Tuning a nanobody against an archaeal DUF424 protein

The target is a DUF424 domain-containing protein from an unclassified member of Candidatus Micrarchaeota, and the sequence used here may be a single domain of it. Its binding site combines the edge of a strand with neighboring hydrophobic and aromatic side chains. All structures and binding effects below are inferred by computation, and none has been measured.

Target sequence: MYAKLHEKDYKGFKRRVVAVCDAKLLGKIFESNGHVLDLKAYRSFYEGERVTVTRLGEMLEGIENVNLIGEKSIEAASKHIKVSLEKARIIGGVPHLQYYKL

Starting nanobody: QVQLQESGGGLVQPGGSLRLSCAASGSISSLDRLGWYRQPPGKQREWVATITRGGIIKYADSVKGRFAISRDNAKNTVYLQMNDLKPEDTAVYYCNAKKLPIISWGQGTQVTVSS

Predicted complex (target, then binder):
């Protein structure tokens, strides 16, 4: 799977997002019921470093916002943060989950 | 994923006005972008207007100064005020929402500008 850290200053605060995606899904477009999951247009948002489950856990430390695409990515993240595949939204057979730590 | 439903389309004379509404099935405050597209008869769908979560608004050159996009987060609704309408504004108007990486489309509402 791929993971990428994004960091942005917003009004004096750093906002960080880790984007995680199954490698086989990058560059593809999935569609169902008026919704489009566009991993071709958004490839660069997810395509960072290739990571193991352990490395993903290190990247997720202190992260409040995680964007997850695919079954393998959600399963790997579930070992480190409170997410589950059952709560994912499905578009064109692909699970997607947005995690916010409160 | 948000469901979107447009309304407010109809038949209007040139120079007239219409206000389109787009009702969302859930909160719009967390969406990255909201916008309007249109598909004229026999043509490809084209971008009209966008409003970002941070309040940045952009318009296509063909509608700038005549159309105004706005939103009401409490009502989960996006609006397109269309003034000084012209025959070339005739199209099906689609509401669009984006929450990276998901793009959501409404079913469309017909706007016809004819004398």

Residues are numbered sequentially along each chain, not by an antibody scheme. In the starting model, binder P101, I103 and W105 make backbone-to-backbone hydrogen bonds with target D38, V36 and G34, laying the end of CDR3 alongside the target like an extra strand. Binder framework residues Q1 and Q3 also meet target H35. Each round is compared with the working design, meaning the best one so far.

1. Q: What happens with L100P and I102Y, both in CDR3? A: The pair is predicted to strongly destabilize the complex. Binder L100 originally rests against target Y42 and F45, and I102 against target I91 and H96, but the variant cannot be placed reliably. Proline may distort the loop and tyrosine may be too large, though their effects cannot be separated.

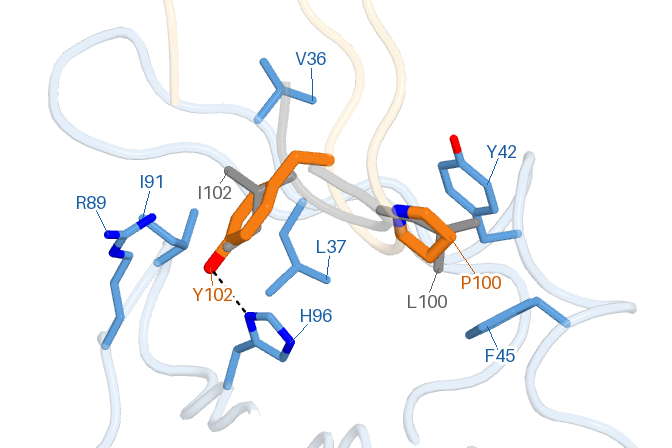
L100P and I102Y, with old side chains in gray, new ones in orange, and target residues including Y42, F45, I91 and H96 in blue. In every panel, a dashed line is a polar contact in that particular model; the text counts only contacts that most of the models share.

2. Q: What does P101L do in CDR3? A: It is predicted to destabilize the complex severely. The proline nestles among target L37, Y42, Y46 and H96 while its backbone bonds to target D38. With leucine, no dependable binding arrangement emerges, suggesting that a longer side chain fits poorly even among hydrophobic neighbors.

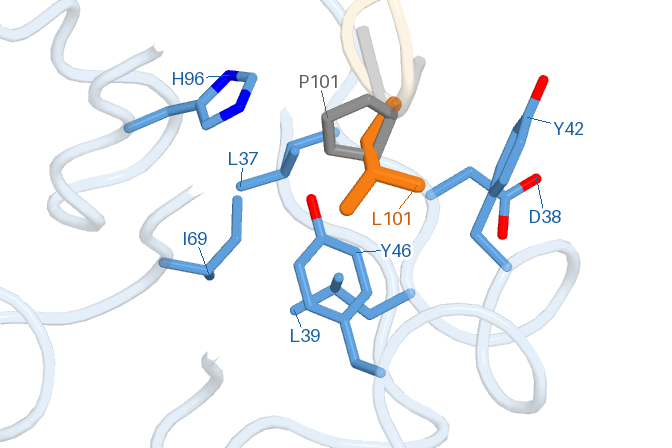
P101L beside target L37, D38, Y42, Y46 and H96.

3. Q: How does R33Q in CDR1 fare? A: This swap is predicted to stabilize the complex, and it joins the working design. It removes a positive charge, but neither arginine nor glutamine touches the target consistently, so the contacts do not explain the gain.

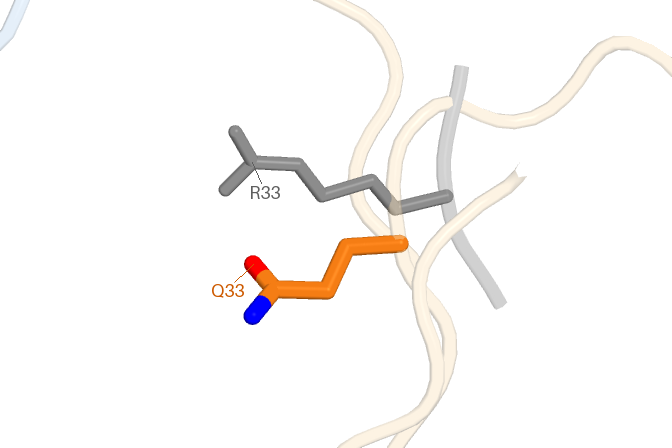
R33Q, with no target residue near enough to draw.

4. Q: What about S30H, also in CDR1? A: The predicted stability of the complex is essentially unchanged, and serine stays. Neither side chain holds a lasting contact with the target.

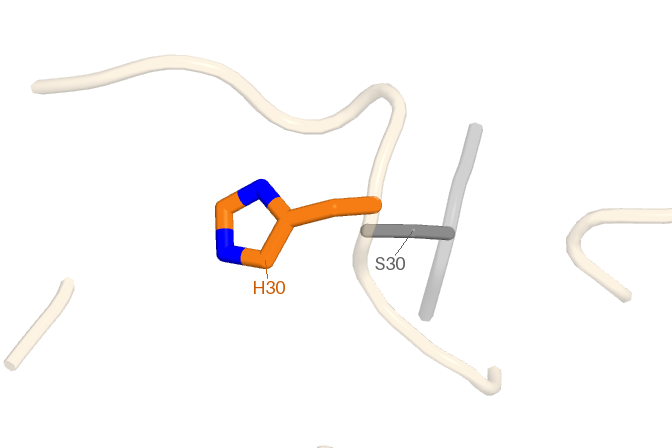
S30H, with no target residue within drawing range.

5. Q: What if S30H comes with I103T in CDR3? A: Together they are predicted to stabilize the complex, and both are kept. Binder H30 still has no steady partner and made no difference alone, which points to I103T as the likely contributor. Threonine preserves the backbone bond to target V36 and is, like isoleucine, a beta-branched residue suited to strands. Its smaller, more polar side chain may help, but the unchanged contacts do not show why.

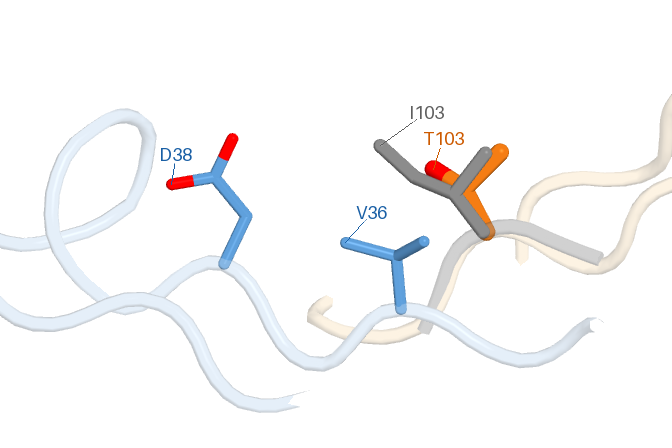
I103T beside target V36 and D38.

6. Q: What does P101S do in CDR3? A: Serine is predicted to stabilize the complex and is carried forward. It gives up proline's packing against target L37, I69 and H96, but retains the backbone bond to target D38 and contact with target Y42 and Y46. It also adds a hydrogen bond to Y46. Nearby, binder I102 reaches target L37, binder Q1 bonds to target H96, and binder L100 trades packing against target Y42 for a backbone hydrogen bond to it. A small polar residue seems to suit these tyrosines while letting its neighbors settle.

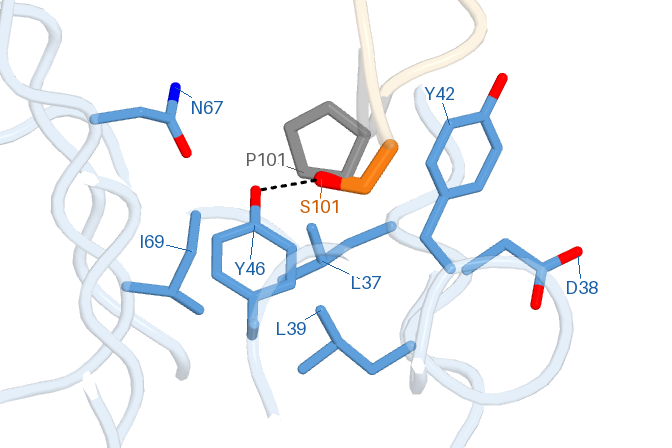
P101S among target L37, D38, Y42, Y46 and I69.

7. Q: How do the CDR3 swaps I102M and T103W fare? A: They are predicted to destabilize the complex greatly. In the working design, I102 lies against target L37, I91 and H96, while T103 pairs with the backbone of target V36. The variant has no trustworthy placement. Losing two beta-branched residues may loosen the strand, although neither swap can be blamed individually.

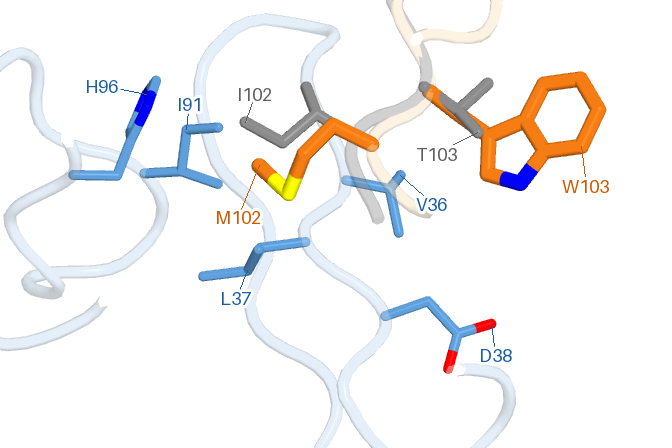
I102M and T103W, laid onto the earlier design's pose, near target V36, L37, I91 and H96.

8. Q: What follows from S101Y in CDR3? A: The swap is predicted to sharply destabilize the complex. Tyrosine keeps the backbone bond to target D38, adds packing against target L37, N67 and I69, and hydrogen-bonds to target N67 instead of Y46. However, binder I102 loses target L37 and H96, and binder Q1 loses its bond to the backbone of target I90. The large ring appears to win its contacts at the expense of other residues.

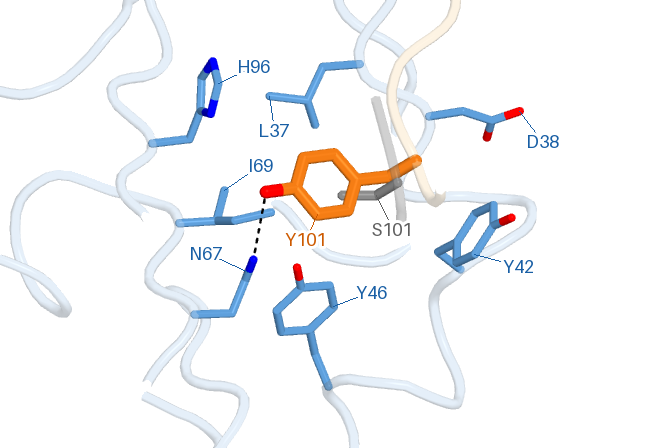
S101Y among target L37, Y42, Y46, N67 and I69.

9. Q: And S101Y together with its CDR3 neighbor L100S? A: This combination is also predicted to strongly destabilize the complex. Binder S100 keeps the backbone bond to target Y42 but loses leucine's packing against target F45 and N67. The new tyrosine makes the same contacts as in round 8, and binder I102 again loses target L37. Shrinking the adjacent side chain apparently does not compensate for the ring.

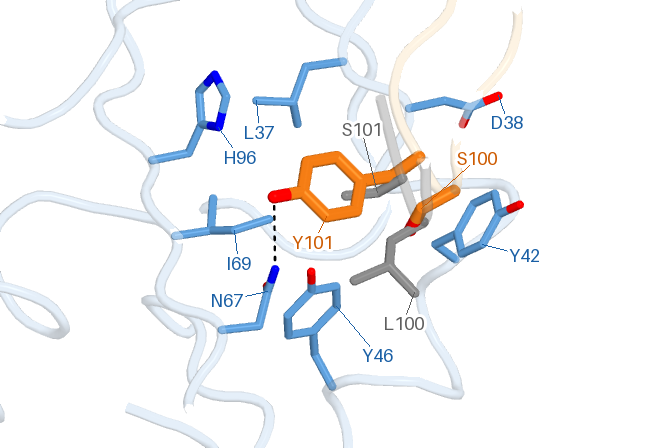
L100S and S101Y near target L37, Y42, Y46 and N67.

10. Q: What do S101F and T103L do in CDR3? A: They are predicted to destabilize the complex severely. The old residues bond to the backbones of target D38 and V36, whereas the variant finds no convincing fit. Phenylalanine cannot reproduce serine's hydrogen bond to target Y46, and its bulk echoes the earlier trouble at binder position 101, though T103L may contribute.

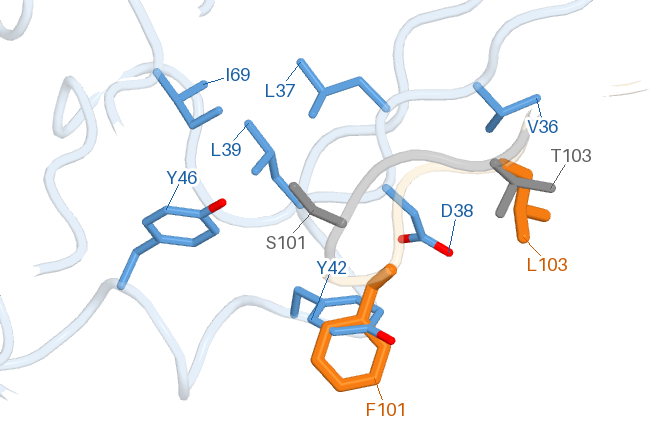
S101F and T103L, laid onto the earlier design's pose, beside target V36, D38, Y42 and Y46.

11. Q: What happens when CDR3 takes I102M and S104M? A: The two methionines are predicted to destabilize the complex greatly. They replace an isoleucine seated against target L37, I91 and H96 and a serine bonded to target H35. The resulting position is too uncertain to read contacts from. Long, flexible side chains may be poor substitutes at either spot.

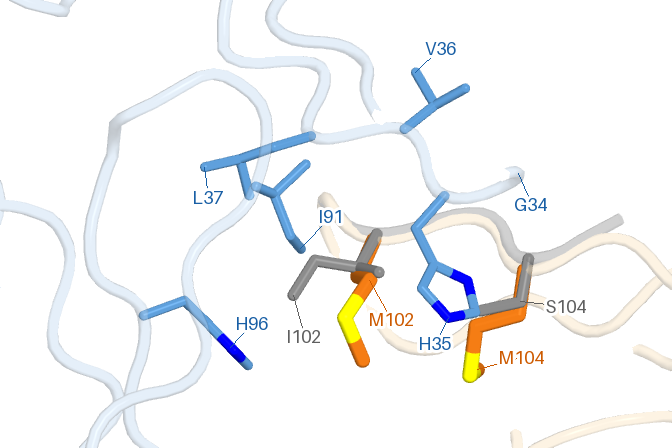
I102M and S104M near target H35, L37, I91 and H96.

12. Q: How does S104T fare in CDR3? A: It is predicted to destabilize the complex. Threonine keeps serine's hydrogen bond to target H35 and adds packing against that histidine, so these contacts offer no clear reason for the setback.

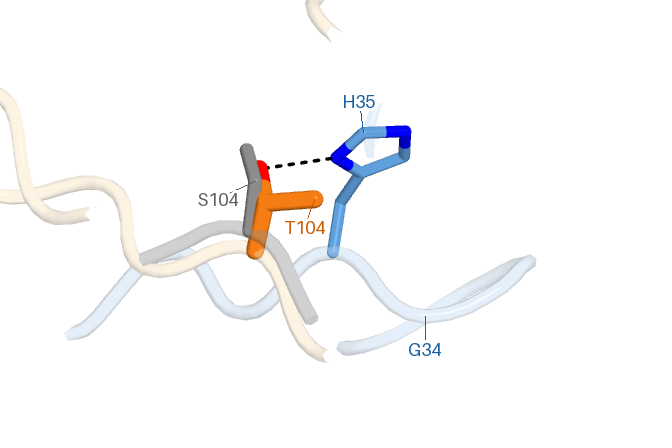
S104T beside target G34 and H35.

13. Q: What about S104N at the same spot? A: Asparagine, too, is predicted to destabilize the complex. It bonds to and leans against target H35, while binder S101 loses its packing against target Y46. One reading of both rounds is that anything larger than serine nudges the strand out of its preferred position.

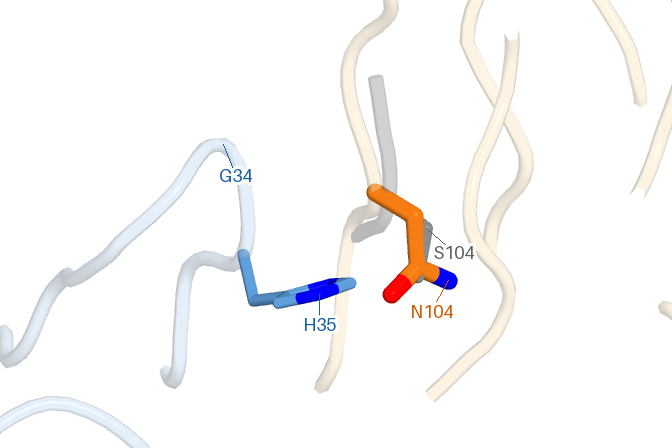
S104N next to target G34 and H35.

14. Q: What does I102H do in CDR3? A: This single swap is predicted to strongly destabilize the complex. Isoleucine's contacts with target L37, I91 and H96 disappear, histidine finds no regular partner, and the nanobody docks differently. That patch probably needs a compact hydrophobic side chain, which a polar ring imitates poorly.

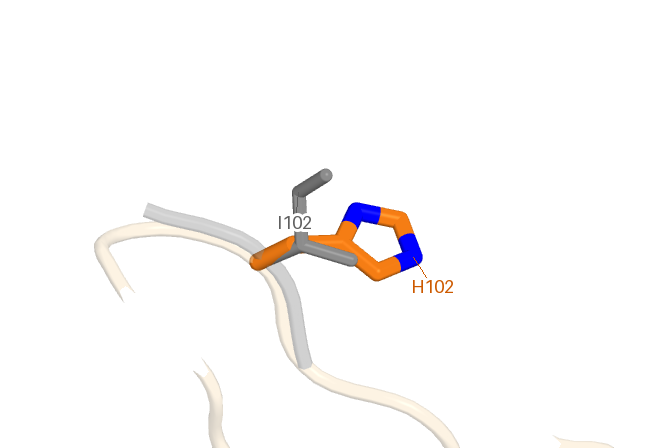
I102H, with the earlier binder laid onto the variant's pose and no target residue close enough to draw.

15. Q: What comes of T103V and S104G in CDR3? A: The pair is predicted to destabilize the complex by a wide margin. Valine retains the backbone bond to target V36, but glycine loses serine's hydrogen bond to target H35 and only grazes target G34 and H35. The backbone of binder V2 picks up a bond to H35, while binder S101 loses packing against target Y46. Glycine's flexibility and missing hydroxyl are plausible causes, but valine's share is unknown.

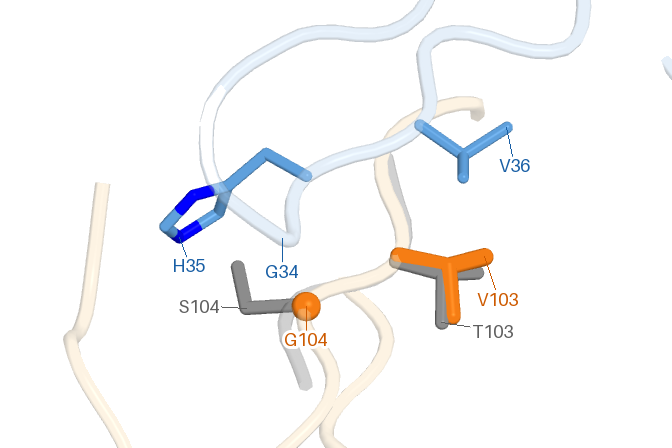
T103V and S104G along target G34, H35 and V36.

16. Q: What happens with H30K in CDR1 and L100F in CDR3? A: These swaps are predicted to stabilize the complex, and both enter the working design. Phenylalanine preserves leucine's contacts with target F45 and N67 and its backbone bond to target Y42, and extends to target V17 and Q98. Binder K30 lies against target Y100, where histidine had no steady contact, and binder K99 gains a hydrogen bond to that same tyrosine. The broader interface probably explains the gain, though neither swap can take sole credit.

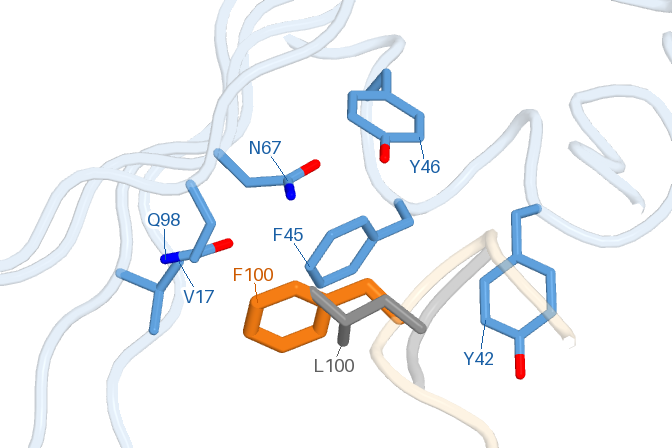
L100F among target V17, Y42, F45, N67 and Q98.

The best design overall is the one from round 16. It carries S30K, R33Q, L100F, P101S and I103T, which together are predicted to greatly stabilize the complex relative to the start, and its interface is modelled with confidence.

Final nanobody: QVQLQESGGGLVQPGGSLRLSCAASGSISKLDQLGWYRQPPGKQREWVATITRGGIIKYADSVKGRFAISRDNAKNTVYLQMNDLKPEDTAVYYCNAKKFSITSWGQGTQVTVSS

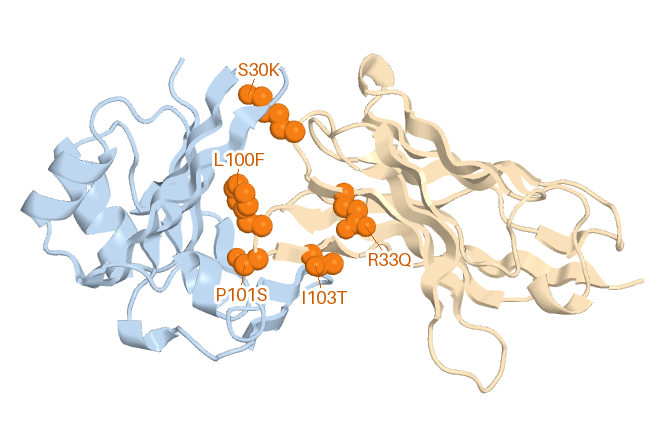
The whole final complex, with the target in pale blue, the binder in pale orange, and side chains that differ from the start as orange spheres.

For this target, the predictions favor a binder whose positions 101, 103 and 105 pair with the backbone of target D38, V36 and G34, supported by framework Q1 and Q3 around target H35. Along that stretch they prefer a small serine at 101 to bond with target Y46, a hydrophobic isoleucine at 102 against target L37, I91 and H96, threonine at 103, and serine at 104 for target H35. Phenylalanine at binder position 100 and lysine at 30 are favored as a pair, and glutamine at 33 helps without a steady contact.

The predictions argue against bulky residues at 101, histidine at 102, and even modest enlargement of 104. Every variant that replaces binder I102 or S104 fares worse, alone or in combination. Extra contacts appear most useful on the flank of the paired strand, where they leave its existing fit intact.